A tryptophan, flanked by an aspartate and a lysine, marks the helical face of this target, a bacterial bAvd-like domain-containing protein. The binder is a nanobody, numbered sequentially along its chain rather than by an antibody scheme.

Target: MAKEVDAITQIYDFVLWFIPKIDKFPRNRRFVLGDRIEVLTLEILELLIEAAYTRRKSTLLRTANLKLEKLRYLVRLAKDLQAINLKAYGHAAKLLDGAGRSIGGWLKYSENEKPQASV

Starting nanobody: QVQLQESGGGLVQAGGSLRLSCAASRSIDNVASLNWYRQPPGMQRELVATILRNDMPFYADSVKGRFTISRDRARNTVYLQMNSLKPEDTGVYYCNARAIDEDDDELVEYWGQGTQVTVSS

Computed backbone of the complex, before any changes:
Amino acid sequence: MAKEVDAITQIYDFVLWFIPKIDKFPRNRRFVLGDRIEVLTLEILELLIEAAYTRRKSTLLRTANLKLEKLRYLVRLAKDLQAINLKAYGHAAKLLDGAGRSIGGWLKYSENEKPQASV
Amino acid sequence: QVQLQESGGGLVQAGGSLRLSCAASRSIDNVASLNWYRQPPGMQRELVATILRNDMPFYADSVKGRFTISRDRARNTVYLQMNSLKPEDTGVYYCNARAIDEDDDELVEYWGQGTQVTVSS
Repeated sequence: MAKEVDAITQIYDFVLWFIPKIDKFPRNRRFVLGDRIEVLTLEILELLIEAAYTRRKSTLLRTANLKLEKLRYLVRLAKDLQAINLKAYGHAAKLLDGAGRSIGGWLKYSENEKPQASV
Repeated sequence: QVQLQESGGGLVQAGGSLRLSCAASRSIDNVASLNWYRQPPGMQRELVATILRNDMPFYADSVKGRFTISRDRARNTVYLQMNSLKPEDTGVYYCNARAIDEDDDELVEYWGQGTQVTVSS
């Protein structure tokens, strides 16, 4: 099961799609909520890239999974504060659910294999 | 809307090589990612290789060092060079693109029809 490549690709694709929407947040939401979402999304991507090059991946993947949960809440908050509309939120939620399944699958895979030399 | 068509599959002996091609009906310069999936007999479809918009490639552990994904932007074509093939590489290989649909402002997937790769012992 090649969940590692799915997770990286799905988060990268999410970044390309969602980050431009942050540029359109109302200014009073962009500097606090928008910046937090952007930083969190990029941190998830960086953790997944590092996990692809590290043999002991489970800590990195657990951290990414926790940050993804935070991201889901912040994206919902963006919808509740009307920084994004309901259609954009629905699509974002679908994308993050897919990425979450891929990160979770990668974590299960990494925990079920014997430790091995990374990269 | 992007239409994808794979070619280059076939029967090959273990240790051999194949090069898969995926022709796109329109420009692939600005897609979010281009991907090769495979479906082994009786198993679920799995991602094998991806190439991101910035041309950074990623590979499943099972194919690292043996497979290379690339693209030709001028020809709107994605390639998968498969070397040192093993019987476990047998399956239907699918080309996939993830792109932003500017009309709906959604990230959508496009799939090819698949091409069979069979690696004999």

All structures and binding effects here are computed, and none is measured in a laboratory. Each mutant is built on and compared with the reference, the best design up to that point.

## Aspartate 105 to tyrosine

The binder's Asp105, in CDR3, forms a salt bridge with target Lys21 and a backbone hydrogen bond with target Trp17. According to the prediction, tyrosine here makes the binder far worse at holding the target. The mutant has no reliable placement, probably because a bulky, neutral ring cannot replace the charge pair.

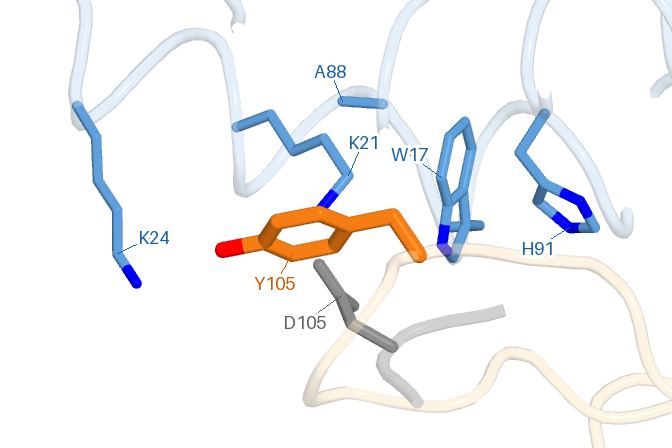
Aspartate 105 to tyrosine, overlaid on the reference pose near Trp17 and Lys21, with the old side chain gray, the new one orange and target residues blue. In every panel, a dashed line is a polar contact in that particular model; the text counts only contacts that most of the models share.

## Serine 33 to alanine

Ser33, in CDR1, hydrogen-bonds to target Asp13. In terms of binding, alanine presumably makes the binder far inferior to the reference. Its position on the target becomes uncertain, suggesting that the hydroxyl helps seat this design against the aspartate.

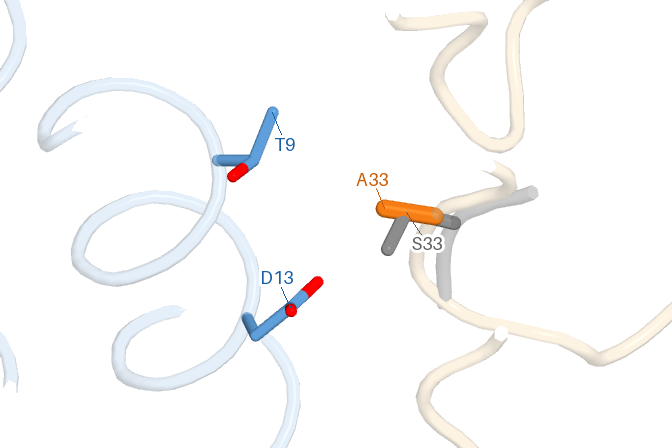
Serine 33 to alanine, with target Thr9 and Asp13.

## Arginine 98 to glutamate

Arg98, in CDR3, rests against target Asp13. The glutamate mutant looks, in the model, like a much worse binder than the reference. No dependable complex emerges, and repulsion between the new carboxylate and Asp13 is the likely cause.

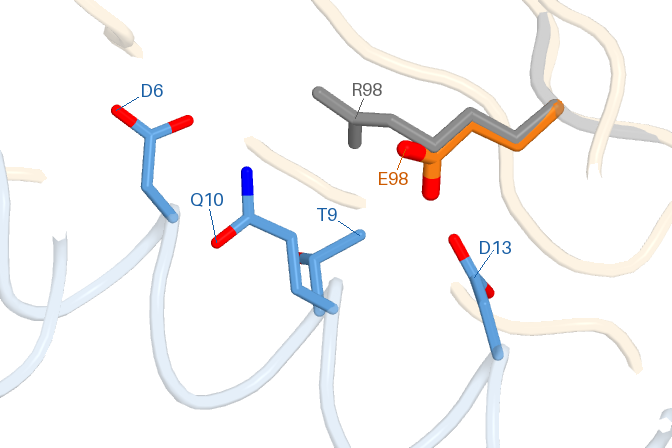
Arginine 98 to glutamate, overlaid on the reference pose near target Asp6, Thr9, Gln10 and Asp13.

## Arginine 53 to leucine

Arg53, in CDR2, lies against target Leu16. Incorporating leucine is predicted to leave affinity about the same. Leu53 keeps that contact, and the binder's Asp61 now touches target Met1. A nonpolar side chain seems to serve Leu16 as well as arginine's stem does.

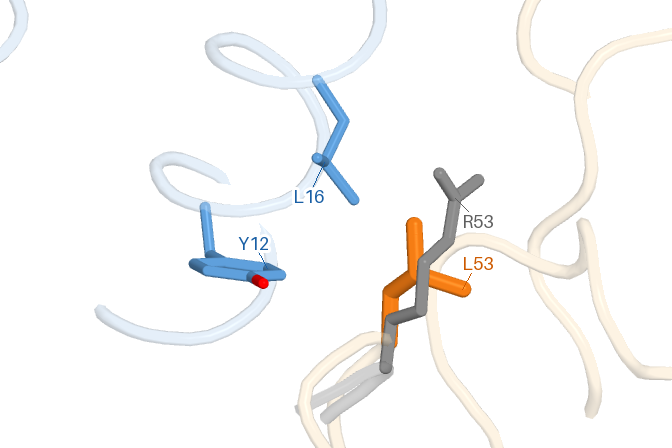
Arginine 53 to leucine, with target Tyr12 and Leu16.

## Leucine 52 to phenylalanine

Leu52, in CDR2, contacts target Tyr12. According to the prediction, phenylalanine makes the binder no better or worse at holding the target. The ring touches both Thr9 and Tyr12, and the binder's Asn54 gains a hydrogen bond to Tyr12. There appears to be room for a larger group, but no reward.

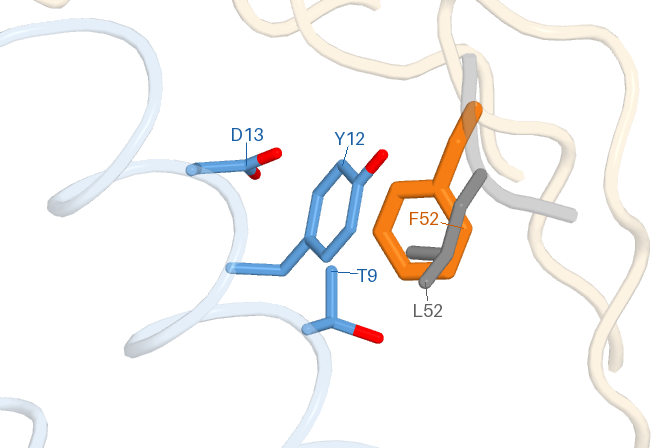
Leucine 52 to phenylalanine, with target Thr9, Tyr12 and Asp13.

## Aspartate 105 to isoleucine

This change replaces the CDR3 aspartate that pairs with target Lys21 and bonds through its backbone to Trp17. For binding, isoleucine presumably leaves the binder far inferior to the reference, and the complex is poorly defined. Isoleucine and tyrosine differ in shape but both lack charge, which points to the lost salt bridge.

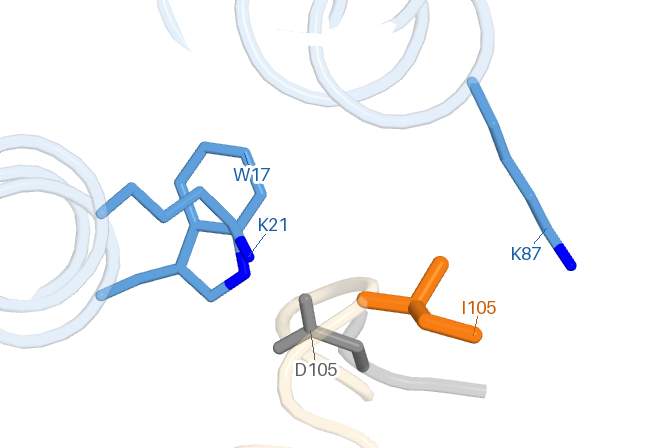
Aspartate 105 to isoleucine, with target Trp17, Lys21 and Lys87.

## Arginine 98 to serine

Here serine replaces the CDR3 arginine lying against target Asp13. The modelled mutant looks like neither a better nor a worse binder than the reference. Ser98 hydrogen-bonds to Asp13, so a neutral donor can apparently stand in for the positive charge.

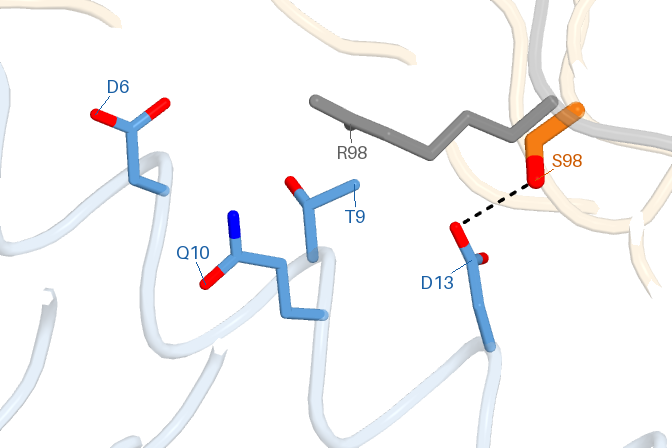
Arginine 98 to serine, with target Asp6, Thr9, Gln10 and Asp13.

## Phenylalanine 58 to threonine and tyrosine 59 to lysine

In CDR2, Phe58 sits against target Ile8, while Tyr59 only grazes target Val5. Incorporating both changes is expected to reduce affinity sharply. The model cannot place this mutant with confidence. Lost hydrophobic cover over Ile8 is plausible, but the two effects cannot be separated.

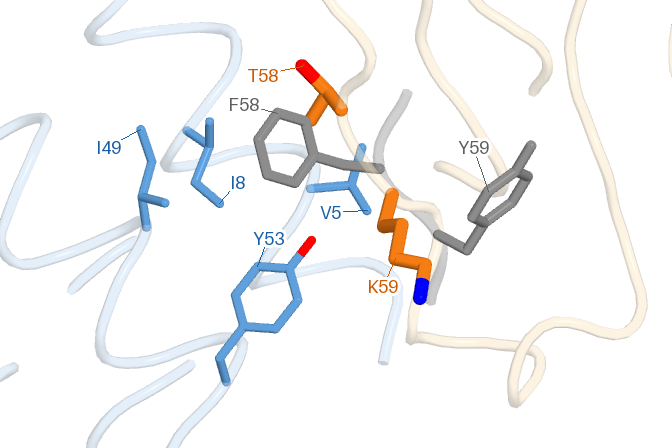
Phenylalanine 58 to threonine and tyrosine 59 to lysine, with target Val5, Ile8, Ile49 and Tyr53.

## Arginine 53 to tyrosine

An aromatic ring replaces the CDR2 arginine next to target Leu16. According to the prediction, the binder holds the target about as well as before. Tyr53 reaches both Tyr12 and Leu16, and the binder's Leu52 picks up Thr9. Extra contact alone seems insufficient here.

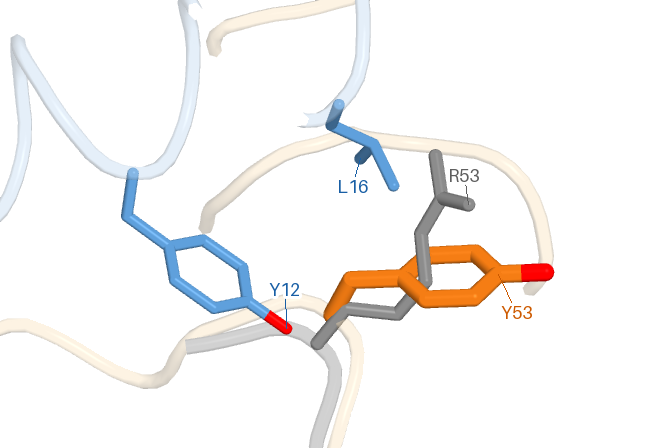
Arginine 53 to tyrosine, with target Tyr12 and Leu16.

## Tyrosine 59 to threonine

This time Tyr59, which brushes target Val5, changes alone. In terms of binding, threonine presumably makes the binder superior to the reference, and this mutant becomes the new reference.

Thr59 only skims Glu4 and Val5, but other CDR2 residues gain contacts: Leu52 with Thr9, Arg53 with Tyr12, and Asn54 with Tyr12 through a backbone hydrogen bond. The benefit is probably indirect, with the smaller side chain letting the loop settle against the helix.

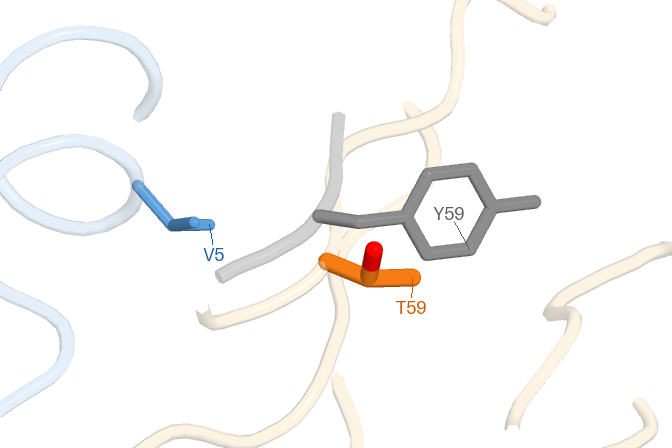
Tyrosine 59 to threonine, with target Val5.

## Arginine 53 to leucine alongside Thr59

In the new reference, Arg53 touches target Tyr12 as well as Leu16. The leucine mutant now looks like a worse binder in the prediction. Leu53 reaches only Leu16, so a previously neutral change probably costs something because there is now a Tyr12 contact to lose.

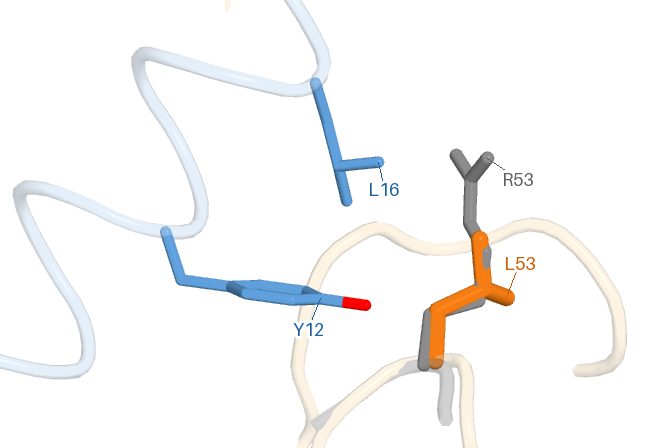
Arginine 53 to leucine in the Thr59 design, with target Tyr12 and Leu16.

## Phenylalanine 58 to tyrosine

Phe58 now covers target Val5 and Ile8. Incorporating tyrosine is predicted to reduce affinity greatly. Tyr58 touches the same residues, so the contacts do not explain the drop. The added hydroxyl may be hard to accommodate on this nonpolar patch.

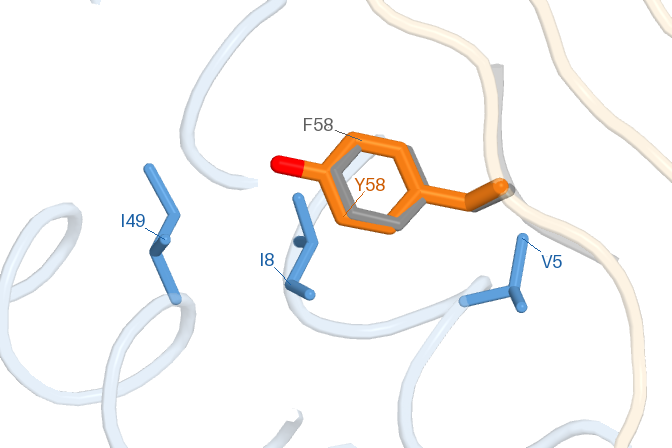
Phenylalanine 58 to tyrosine, with target Val5, Ile8 and Ile49.

## Arginine 53 to proline

Proline takes the place of the arginine spanning target Tyr12 and Leu16. According to the prediction, this makes the binder worse at holding the target. Pro53 keeps both contacts and the binder's Leu107 gains Trp17, but Leu52 loses Thr9, and Asn54 loses its hydrogen bond and packing with Tyr12. Proline's constrained backbone likely disturbs its neighbors in the loop.

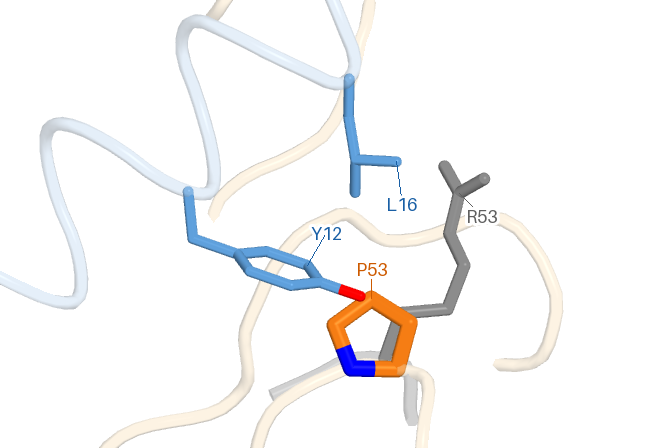
Arginine 53 to proline, with target Tyr12 and Leu16.

## Glutamate 102 to aspartate and leucine 107 to methionine

In CDR3, Glu102 has no lasting target contact, while Leu107 touches target Asp13 and Leu95 and makes a backbone hydrogen bond with His91. For binding, the pair presumably makes the binder superior to the reference, and both changes are carried forward.

Asp102 also stays clear of the target. Met107 keeps Asp13 and His91 but drops Leu95. The binder also loses Ala32's contact with Asp13 and the hydrogen bonds from Ser33 to Asp13 and Thr50 to Thr9. These losses do not explain the gain, and neither change can be credited alone.

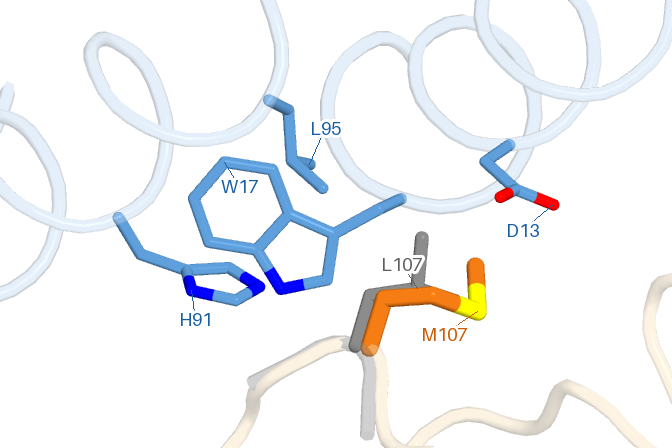
Leucine 107 to methionine, with target Asp13, Trp17, His91 and Leu95.

## Arginine 98 to leucine

Arg98 now forms a salt bridge with target Asp13 and touches Thr9. The leucine mutant looks, by computation, like a far worse binder than the reference, with no settled arrangement on the target. Unlike arginine or serine, leucine cannot donate a side-chain hydrogen bond, so it probably leaves Asp13 without a polar partner.

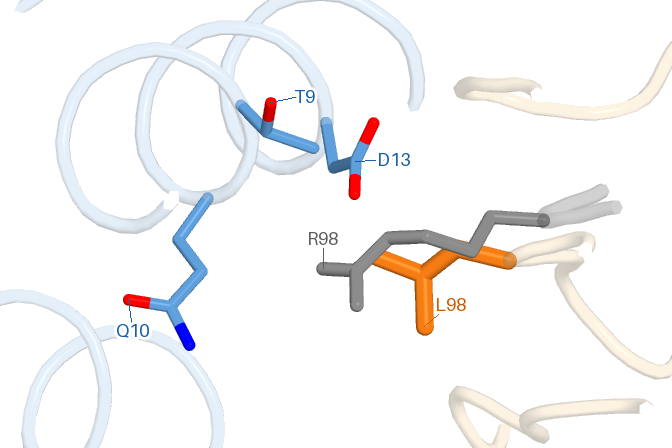
Arginine 98 to leucine, with target Thr9, Gln10 and Asp13.

## Arginine 53 to lysine

Arg53 still lies across target Tyr12 and Leu16. Incorporating lysine is predicted to boost affinity, and the change is kept. Lys53 touches the same residues, so the contacts leave the gain unexplained. Its slimmer, flexible chain may simply fit them more comfortably.

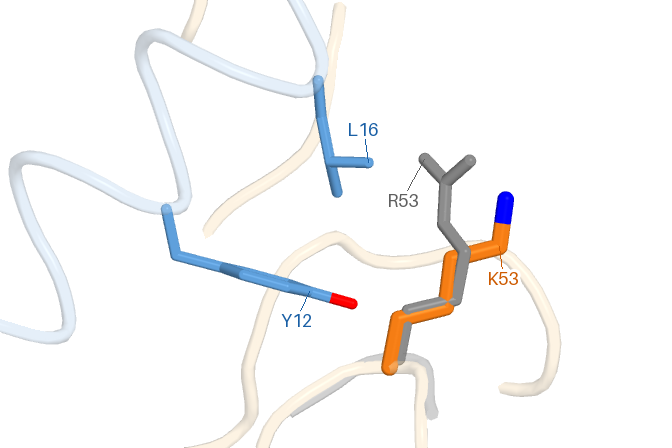
Arginine 53 to lysine, with target Tyr12 and Leu16.

## What the target wants

The best design carries arginine 53 to lysine, tyrosine 59 to threonine, glutamate 102 to aspartate and leucine 107 to methionine. It is predicted to bind far better than the starting nanobody, with a confidently modelled interface.

Final nanobody: QVQLQESGGGLVQAGGSLRLSCAASRSIDNVASLNWYRQPPGMQRELVATILKNDMPFTADSVKGRFTISRDRARNTVYLQMNSLKPEDTGVYYCNARAIDDDDDEMVEYWGQGTQVTVSS

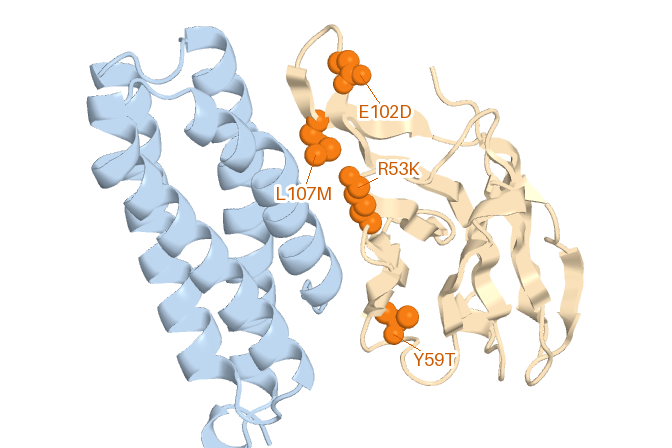
The final complex, with the target pale blue, the binder pale orange and the side chains that differ from the start as orange spheres.

The predictions favor polar partners for the target's charged residues. Lys21 suits aspartate at binder position 105, where both uncharged replacements fare badly. Asp13 suits a hydrogen-bond donor at 98, either arginine or, in the starting design, serine, and disfavors glutamate or leucine. Ser33 is also worth keeping, although its bond to Asp13 is absent from the final model.

Along the nonpolar stretch, the predictions favor phenylalanine over tyrosine at binder position 58, against target Val5 and Ile8. Target Tyr12 and Leu16 suit leucine or phenylalanine at 52 and a long, flexible side chain at 53, ideally lysine rather than leucine or proline. Threonine at 59 seems to help this loop sit well.

CDR3 completes the interface with Ile100 on target Trp17 and backbone hydrogen bonds from Asp104 to Lys87 and from Met107 to His91, with Met107 favored only as tested, together with Asp102. Overall, the predictions favor keeping the charge pairs and a clean hydrophobic fit over adding bulk or contacts for their own sake.